The target is an SMI1/KNR4 family protein from Kitasatospora: MIGSIGRLEELMGDPGRERVEVRWEGAIERFGVQLPSDFREFVERYGRVQYSGDLLVVAPSLGSGVPDGERFDGLHQFNKDVGEMLEEWYGWDPEFGRPYEPFPAKGCLFAWANNTSSDYFCWDTSAGDPDQWPVVVWRFGISEMMRFDGGMADFLAAVLAGEFPDSEELIDRSMGPDMWRSLSP

The starting design is a 70-residue minibinder with three helices: MSKKTYAEALAEIKERISEEFGRPFSPNFWNGVAWFAFRRLVADGSDDPDEVQEVVDDVVEEVVEYVRRQ

Backbone model:
Amino acid sequence: MIGSIGRLEELMGDPGRERVEVRWEGAIERFGVQLPSDFREFVERYGRVQYSGDLLVVAPSLGSGVPDGERFDGLHQFNKDVGEMLEEWYGWDPEFGRPYEPFPAKGCLFAWANNTSSDYFCWDTSAGDPDQWPVVVWRFGISEMMRFDGGMADFLAAVLAGEFPDSEELIDRSMGPDMWRSLSP
Amino acid sequence: MSKKTYAEALAEIKERISEEFGRPFSPNFWNGVAWFAFRRLVADGSDDPDEVQEVVDDVVEEVVEYVRRQ
Repeated sequence: MIGSIGRLEELMGDPGRERVEVRWEGAIERFGVQLPSDFREFVERYGRVQYSGDLLVVAPSLGSGVPDGERFDGLHQFNKDVGEMLEEWYGWDPEFGRPYEPFPAKGCLFAWANNTSSDYFCWDTSAGDPDQWPVVVWRFGISEMMRFDGGMADFLAAVLAGEFPDSEELIDRSMGPDMWRSLSP
Repeated sequence: MSKKTYAEALAEIKERISEEFGRPFSPNFWNGVAWFAFRRLVADGSDDPDEVQEVVDDVVEEVVEYVRRQ
């Protein structure tokens, strides 16, 4: 299962910008794994995207002045923070169980977005092929987890189309005037 | 501390910060606030409403002070 950005592109429209090339080997060097192909295509075509002033997709640094060895530092720190929080959350409620491992454990959740409602949008990285990683949403603020059996691009398309549970809470369309925008590097 | 109590405390914290400044904040800002509140409320925390309210008030004050110094 490889998520296509084709449906997501139909919903978002023309990127309105030139494609930015990213040295994705940096992800392997920083994390020990490559990132999914739909995420890589999305970032190179759309850049750093925020939906409705709400859900923000976390990307490697794209600025021309950023050294190549530092481009994944932000995504790494984001995941380090999320992993520490998830570990503490499990300690708080041991009856919840431990359905997913915190970053950086092998097969951990790897976060790629958040929103203003304290939801973390992650991949379950247990499969060896990144293109087989399903999406897991950790709704931290209400202590829930949701699973989507598909990749990031298909997940985002489903939410934008209102075809996933709680779509209007995951991306609150009243938070900003535009469906999406590309943020500056 | 119960999940309901945390969710209610966090909602109050976010409301008071929003009312104080009257402007939007980023997802990273709100997630940081949520984590800061979580650590303060669940670290040996009490279910006593008065003690929870004191922590809520402290968290709001500390976040407001932080924002004002930016």

One side of the target site is helical, with the hydrophobic Met85, Trp89 and Trp92 alongside the acidic Glu88 and Asp93. The rest is strands and loops, including a polar stretch from Asn114 to Ser118, the ring of Tyr120, and a loop bearing Phe140, Gly141 and Ile142. The binder meets this surface with its second helix and part of its first.

Every structure and binding effect here is computed, and none is measured. Each design is made from the best one so far, the incumbent, and compared with it.

## Phenylalanine at 27

Frankly, is Pro27Phe bad news for binding? Yes, predicted binding suffers. Pro27, in the binder's second helix, nestles against the target's Asn114, Asn115 and Thr116. With phenylalanine there, the binder cannot be placed reliably on the target. A large aromatic ring may fit poorly where the compact, rigid proline sits, and we keep Pro27.

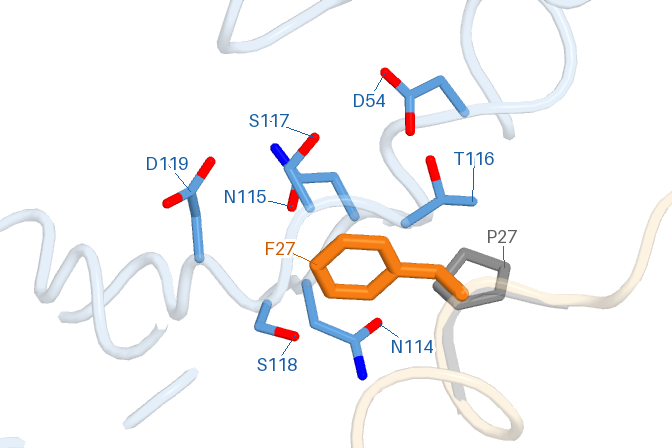
Pro27Phe is laid onto the earlier pose, with the old side chain gray, the new one orange, and target residues including Asn114, Asn115 and Thr116 blue. Here and below, any dashes link polar atoms that lie close in one sampled model; the description keeps to bonds found in a majority of the models.

## Asparagine at 38

True or false: with Phe38Asn, the binder no longer binds as well as the incumbent. True, it is predicted to bind less well. Phe38 reaches from the second helix to the target's Glu88, Trp89, Trp92 and Phe140. A small polar amide probably cannot fill that largely aromatic hollow, and no dependable bound arrangement emerges. Phe38 stays.

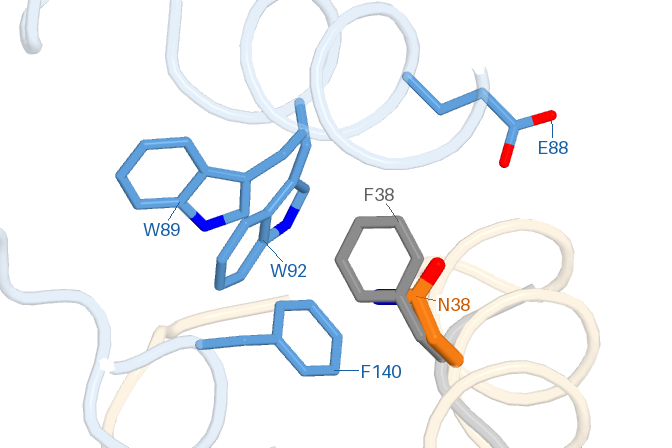
Phe38Asn is overlaid on the earlier pose among the target's Glu88, Trp89, Trp92 and Phe140.

## Lysine at 27

Does Pro27Lys cost us anything in binding? Yes, some predicted binding is lost. Proline's fit against target residues Asn114 to Thr116 again gives way to an uncertain placement. Since an aromatic ring and a flexible charged chain both do worse, proline's own shape or stiffness seems to matter, and it stays.

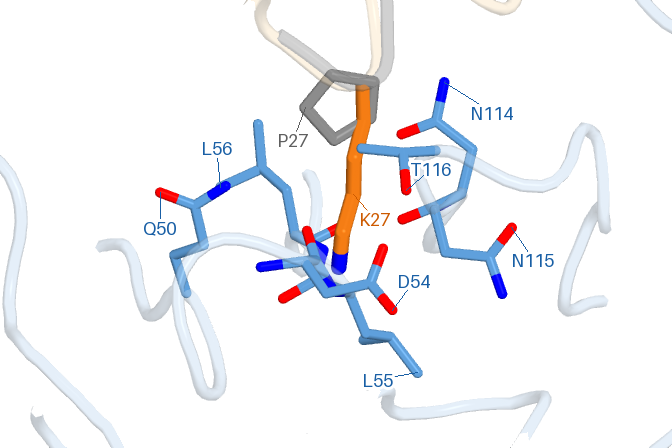
Pro27Lys is set onto the earlier pose near the target's Asp54, Asn114, Asn115 and Thr116.

## Tyrosine at 35

Does Trp35Tyr make the binder–target association less stable? No, the modelled association becomes more stable. Trp35, on the second helix, rests against the target's Met85. Tyrosine keeps that contact, lies against Glu88 as well, and hydrogen-bonds to it. A ring tipped with a hydroxyl plausibly suits a spot where hydrophobic surface meets a carboxylate. This design becomes the incumbent.

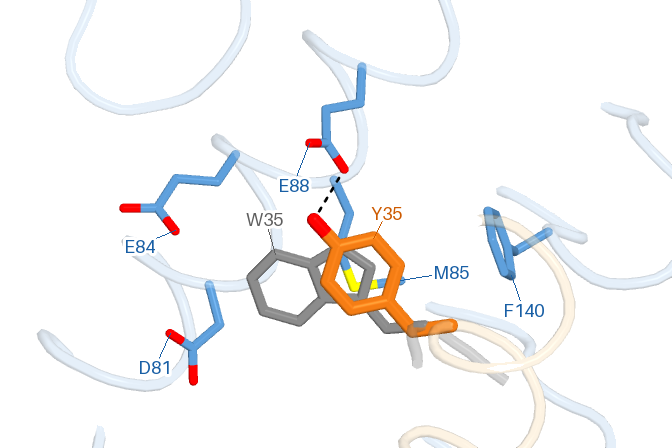
Trp35Tyr appears with the target's Glu84, Met85, Glu88 and Phe140.

## Leucine at 14

Is Lys14Leu bad news for binding? No, the prediction is neutral news. In the incumbent, Lys14 on the first helix hydrogen-bonds to the target's Ser118. Leucine makes no lasting contact, and the binder's Lys3 also stops leaning on the target's Trp92. Those contacts apparently contribute little, but with nothing gained we keep Lys14.

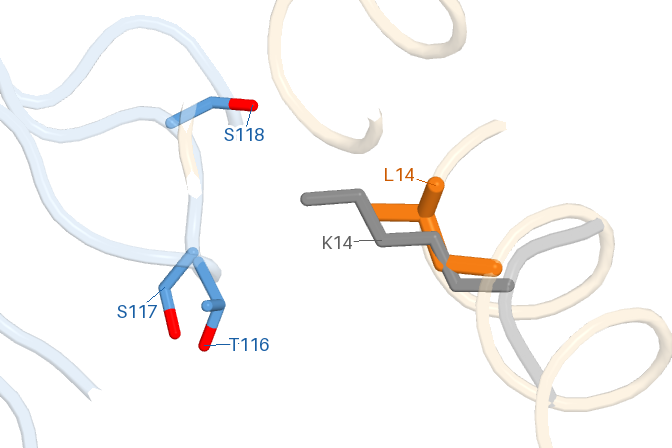
Lys14Leu is shown beside the target's Thr116, Ser117 and Ser118.

## Alanine at 54

True or false: with Glu54Ala, the binder falls short of the incumbent. False; it is now expected to bind better. Position 54 lies on the third helix, and neither side chain keeps in touch with the target, so contacts do not explain the gain. Alanine's liking for helices may help. We carry Ala54 forward.

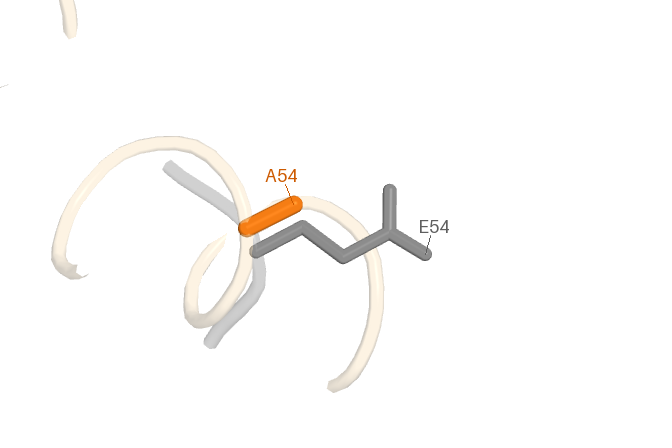
Glu54Ala is shown with no target residue near enough to draw.

## Glutamate at 39

Does Arg39Glu cost us anything in binding? Yes, the predicted loss is large. Arg39 on the second helix forms a salt bridge with the target's Glu88, and after the mutation the binder has no convincing position on the target. The likely reason is that reversing the charge turns attraction into repulsion. Arg39 remains.

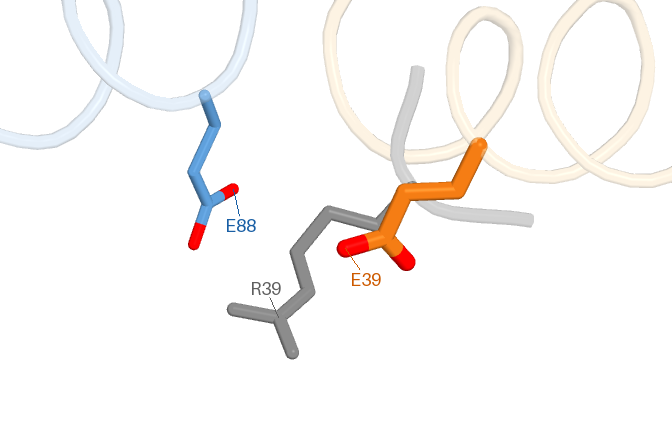
Arg39Glu is drawn with the target's Glu88.

## Tryptophan at 6

Does Tyr6Trp make the association less stable? No, the computed association is more stable. Tyr6, on the first helix, touches the target's Trp92 and Gly141 and hydrogen-bonds to the backbone of Phe140. Tryptophan preserves all this, adding packing against Phe140 and a hydrogen bond to the Gly141 backbone. Its broader ring seems to cover this loop better. Nearby, the binder's Met1 gains a backbone hydrogen bond to the target's Trp92, while the binder's Lys3 loses its packing there. Trp6 joins the incumbent.

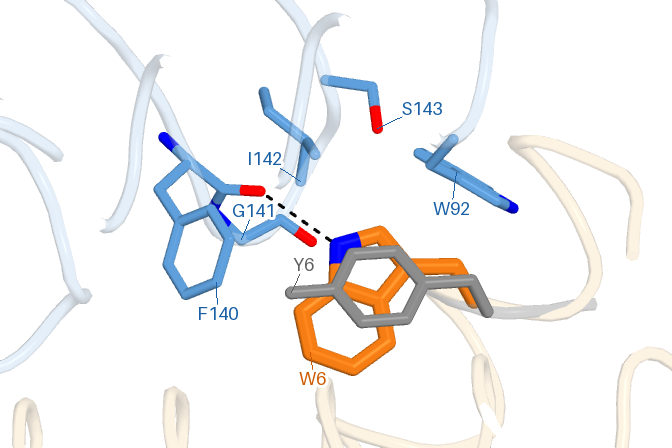
Tyr6Trp is shown with the target's Trp92 and residues Phe140 to Ser143.

## Threonine at 46 and valine at 51

Are Ser46Thr and Glu51Val together bad news for binding? No, good news: predicted binding rises. Position 46 is in a binder loop and position 51 in the third helix, and neither has a persistent target contact before or after. The interface offers no explanation, and we cannot credit either mutation alone. Both go forward.

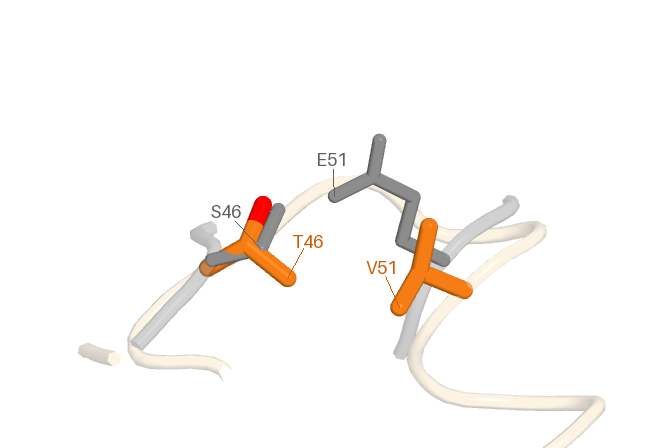
Ser46Thr and Glu51Val appear with no target residue within drawing range.

## Leucine at 28

True or false: with Asn28Leu, the binder no longer holds the target as well as the incumbent does. True, its modelled binding is weaker. Asn28 on the second helix hydrogen-bonds to the target's Asn114. Leucine's side chain cannot make that bond and finds no steady contact to replace it, which probably accounts for the loss. We keep Asn28.

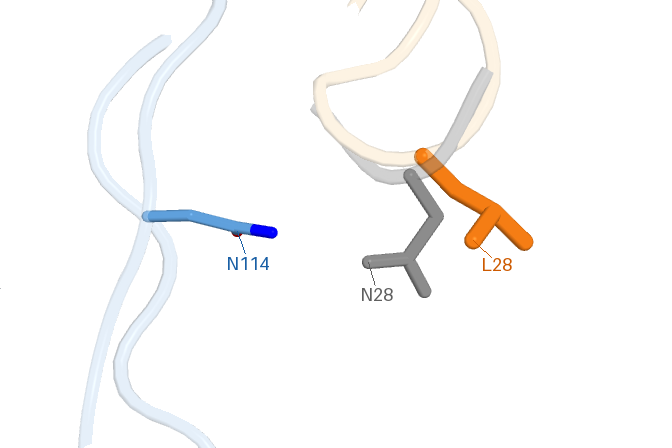
Asn28Leu is shown next to the target's Asn114.

## Glycine at 31

Does Asn31Gly cost us any binding? No, the design gains predicted binding. Asn31, on the second helix, presses against the target's Asn114 and Tyr120 and hydrogen-bonds to the latter, whereas glycine only grazes Ser118 and Tyr120. However, the binder's neighbouring Trp30 gains a backbone hydrogen bond to Ser118. Removing the side chain may let the helix settle closer, repaying the lost contacts. Gly31 enters the incumbent.

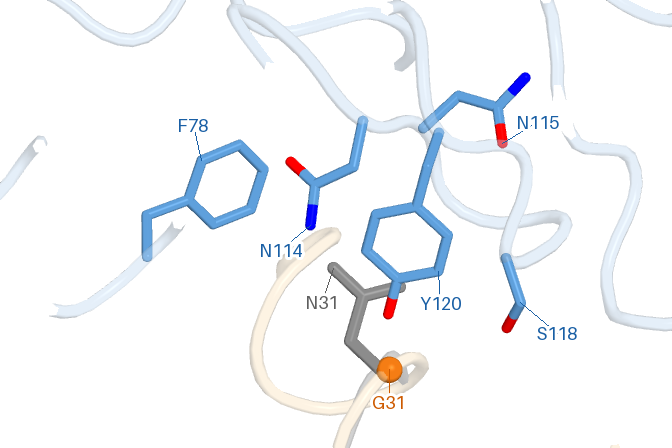
Asn31Gly is drawn among the target's Asn114, Ser118 and Tyr120.

## Serine at 69

Does Arg69Ser make the association less stable? Yes, it is predicted to be far less stable. Position 69, in the third helix near the binder's end, has no steady contact with the target in either design, so contacts leave this unexplained. Arginine might support the fold or offer useful positive charge at a distance. It stays.

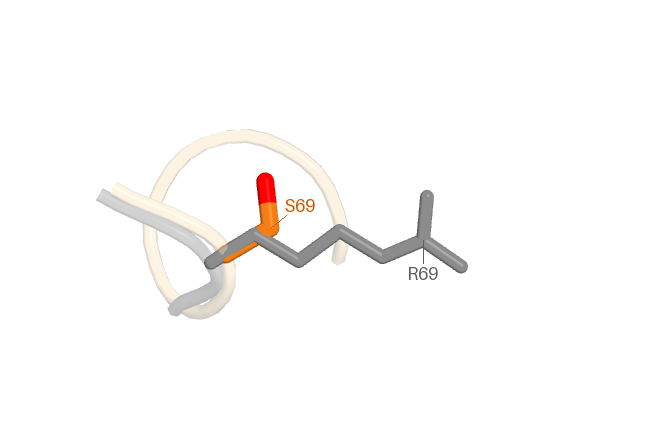
Arg69Ser is shown with the old binder laid onto the new pose and no target residue close enough to draw.

## Aspartate at 28

So, is Asn28Asp bad news for binding? No, computed binding is about the same. Aspartate resembles asparagine in size and, unlike leucine, keeps the hydrogen bond to the target's Asn114, which suggests that this bond is what counts. Elsewhere, the binder's Met1 gains a backbone hydrogen bond to the target's Trp92, and the binder's Trp6 loses touch with the target's Trp89. The incumbent keeps Asn28.

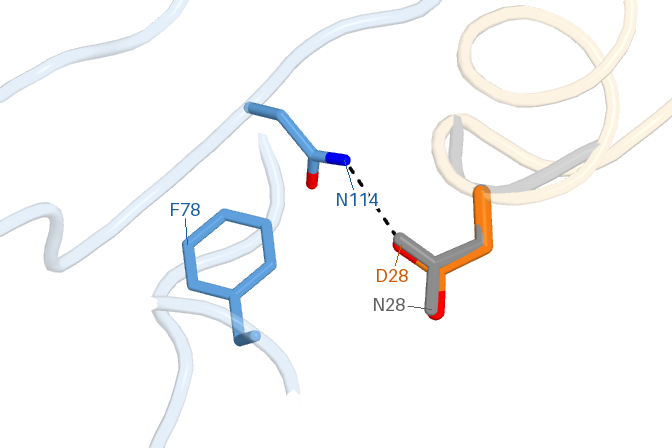
Asn28Asp appears beside the target's Phe78 and Asn114.

## Aspartate at 28 and tryptophan at 66

True or false: with Asn28Asp and Tyr66Trp, the binder no longer matches the incumbent. False; it is predicted to bind about as well. Asp28 again preserves the hydrogen bond to the target's Asn114, while position 66 on the third helix forms no lasting target contact with either ring. Neither mutation is carried forward.

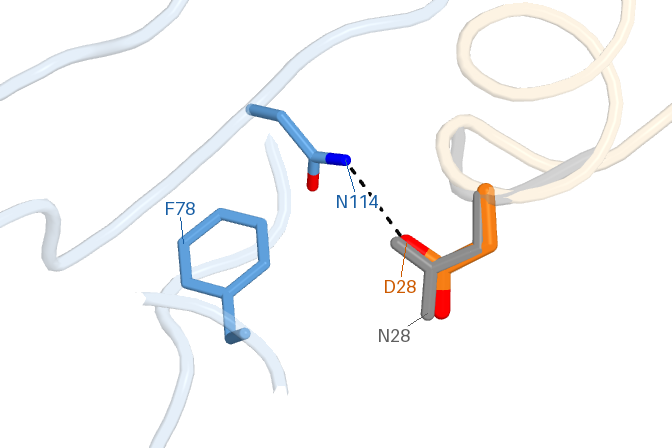
The Asn28Asp mutation of this design is drawn with the target's Phe78 and Asn114.

## Tyrosine at 36 and aspartate at 62

Do Phe36Tyr and Glu62Asp cost us anything in binding? Yes, a great deal of predicted binding is lost. Neither Phe36 on the second helix nor Glu62 on the third steadily touches the target, yet the mutated binder cannot be positioned with confidence. Its own structure may be disturbed, though this pair alone cannot tell us which mutation is responsible. We keep neither.

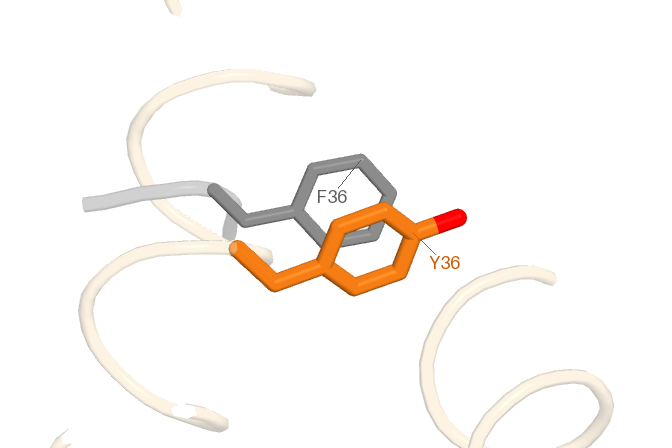
Phe36Tyr is shown with no target residue near enough to include.

## Glutamine at 30

Does Trp30Gln make the association less stable? Yes, the modelled association loses stability. Trp30, on the second helix, lies against the target's Thr116 and has a backbone hydrogen bond with Ser118. Glutamine still reaches Thr116, but the bond disappears, as does the contact between the binder's Trp6 and the target's Trp89. The bulky ring may help set the angle at which the binder sits. Trp30 stays.

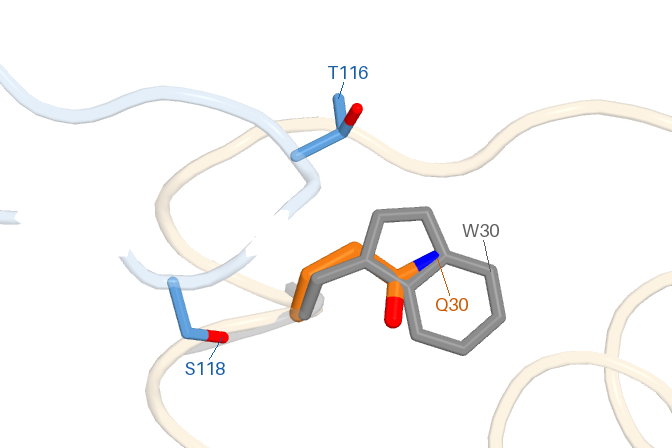
Trp30Gln is drawn with the target's Thr116 and Ser118.

## Tyrosine at 36 alone

Is Phe36Tyr by itself bad news for binding? Yes, predicted binding suffers badly, even without Glu62Asp. Neither ring holds a target contact, but the effects appear on the first helix. There Lys3 loses its salt bridge to the target's Asp93 and its contact with Ser143, and Trp6 loses its hydrogen bond to the target's Gly141 backbone. The added hydroxyl may upset packing within the binder and shift that helix. We keep Phe36.

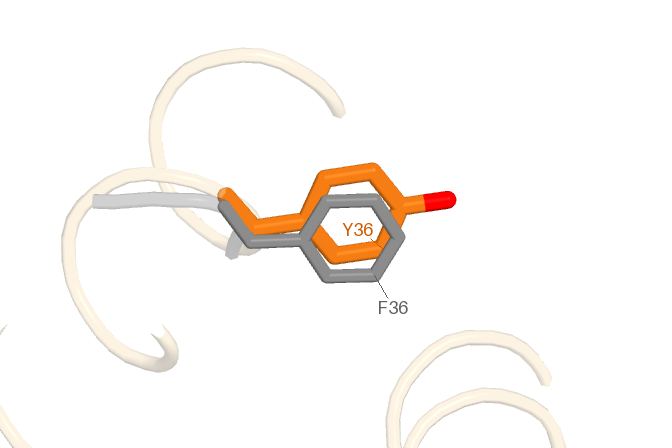
Phe36Tyr is shown with the old binder overlaid on the new pose and no target residue within drawing range.

## What this target wants

The best design carries Tyr6Trp, Asn31Gly, Trp35Tyr, Ser46Thr, Glu51Val and Glu54Ala. It is predicted to bind far better than the start, through a confidently modelled interface.

Its sequence is: MSKKTWAEALAEIKERISEEFGRPFSPNFWGGVAYFAFRRLVADGTDDPDVVQAVVDDVVEEVVEYVRRQ

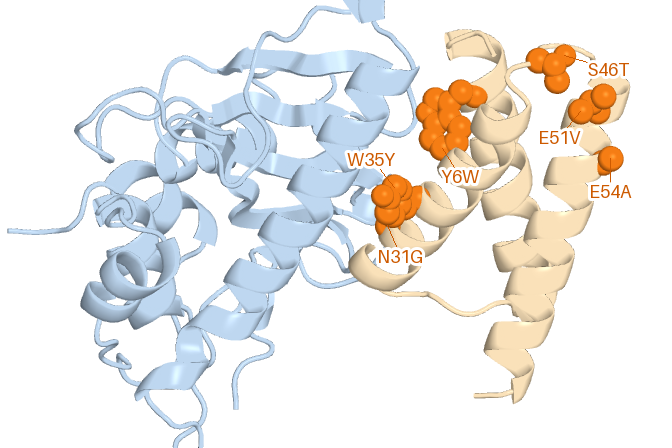
The final complex shows the target in pale blue and the binder in pale orange, with side chains that differ from the start as orange spheres.

The predictions favor aromatic binder residues over the target's hydrophobic surfaces: Phe38 against Trp89, Trp92 and Phe140, Trp6 along the Phe140 loop with hydrogen bonds to its backbone, and Tyr35 spanning Met85 and Glu88. Facing the target's polar stretch from Asn114 to Ser118, they favor a binder with proline at 27, a short hydrogen-bonding asparagine or aspartate at 28, tryptophan at 30 and glycine at 31. Position 14 is more forgiving, accepting lysine or leucine.

The predictions argue against larger side chains at 27, leucine at 28, polar amides in place of the rings at 30 and 38, and a negative charge at 39 near the target's Glu88. They also respond to binder positions with no steady target contact, favoring Ala54, the pair Thr46 and Val51, and leaving Phe36 and Arg69 as they are.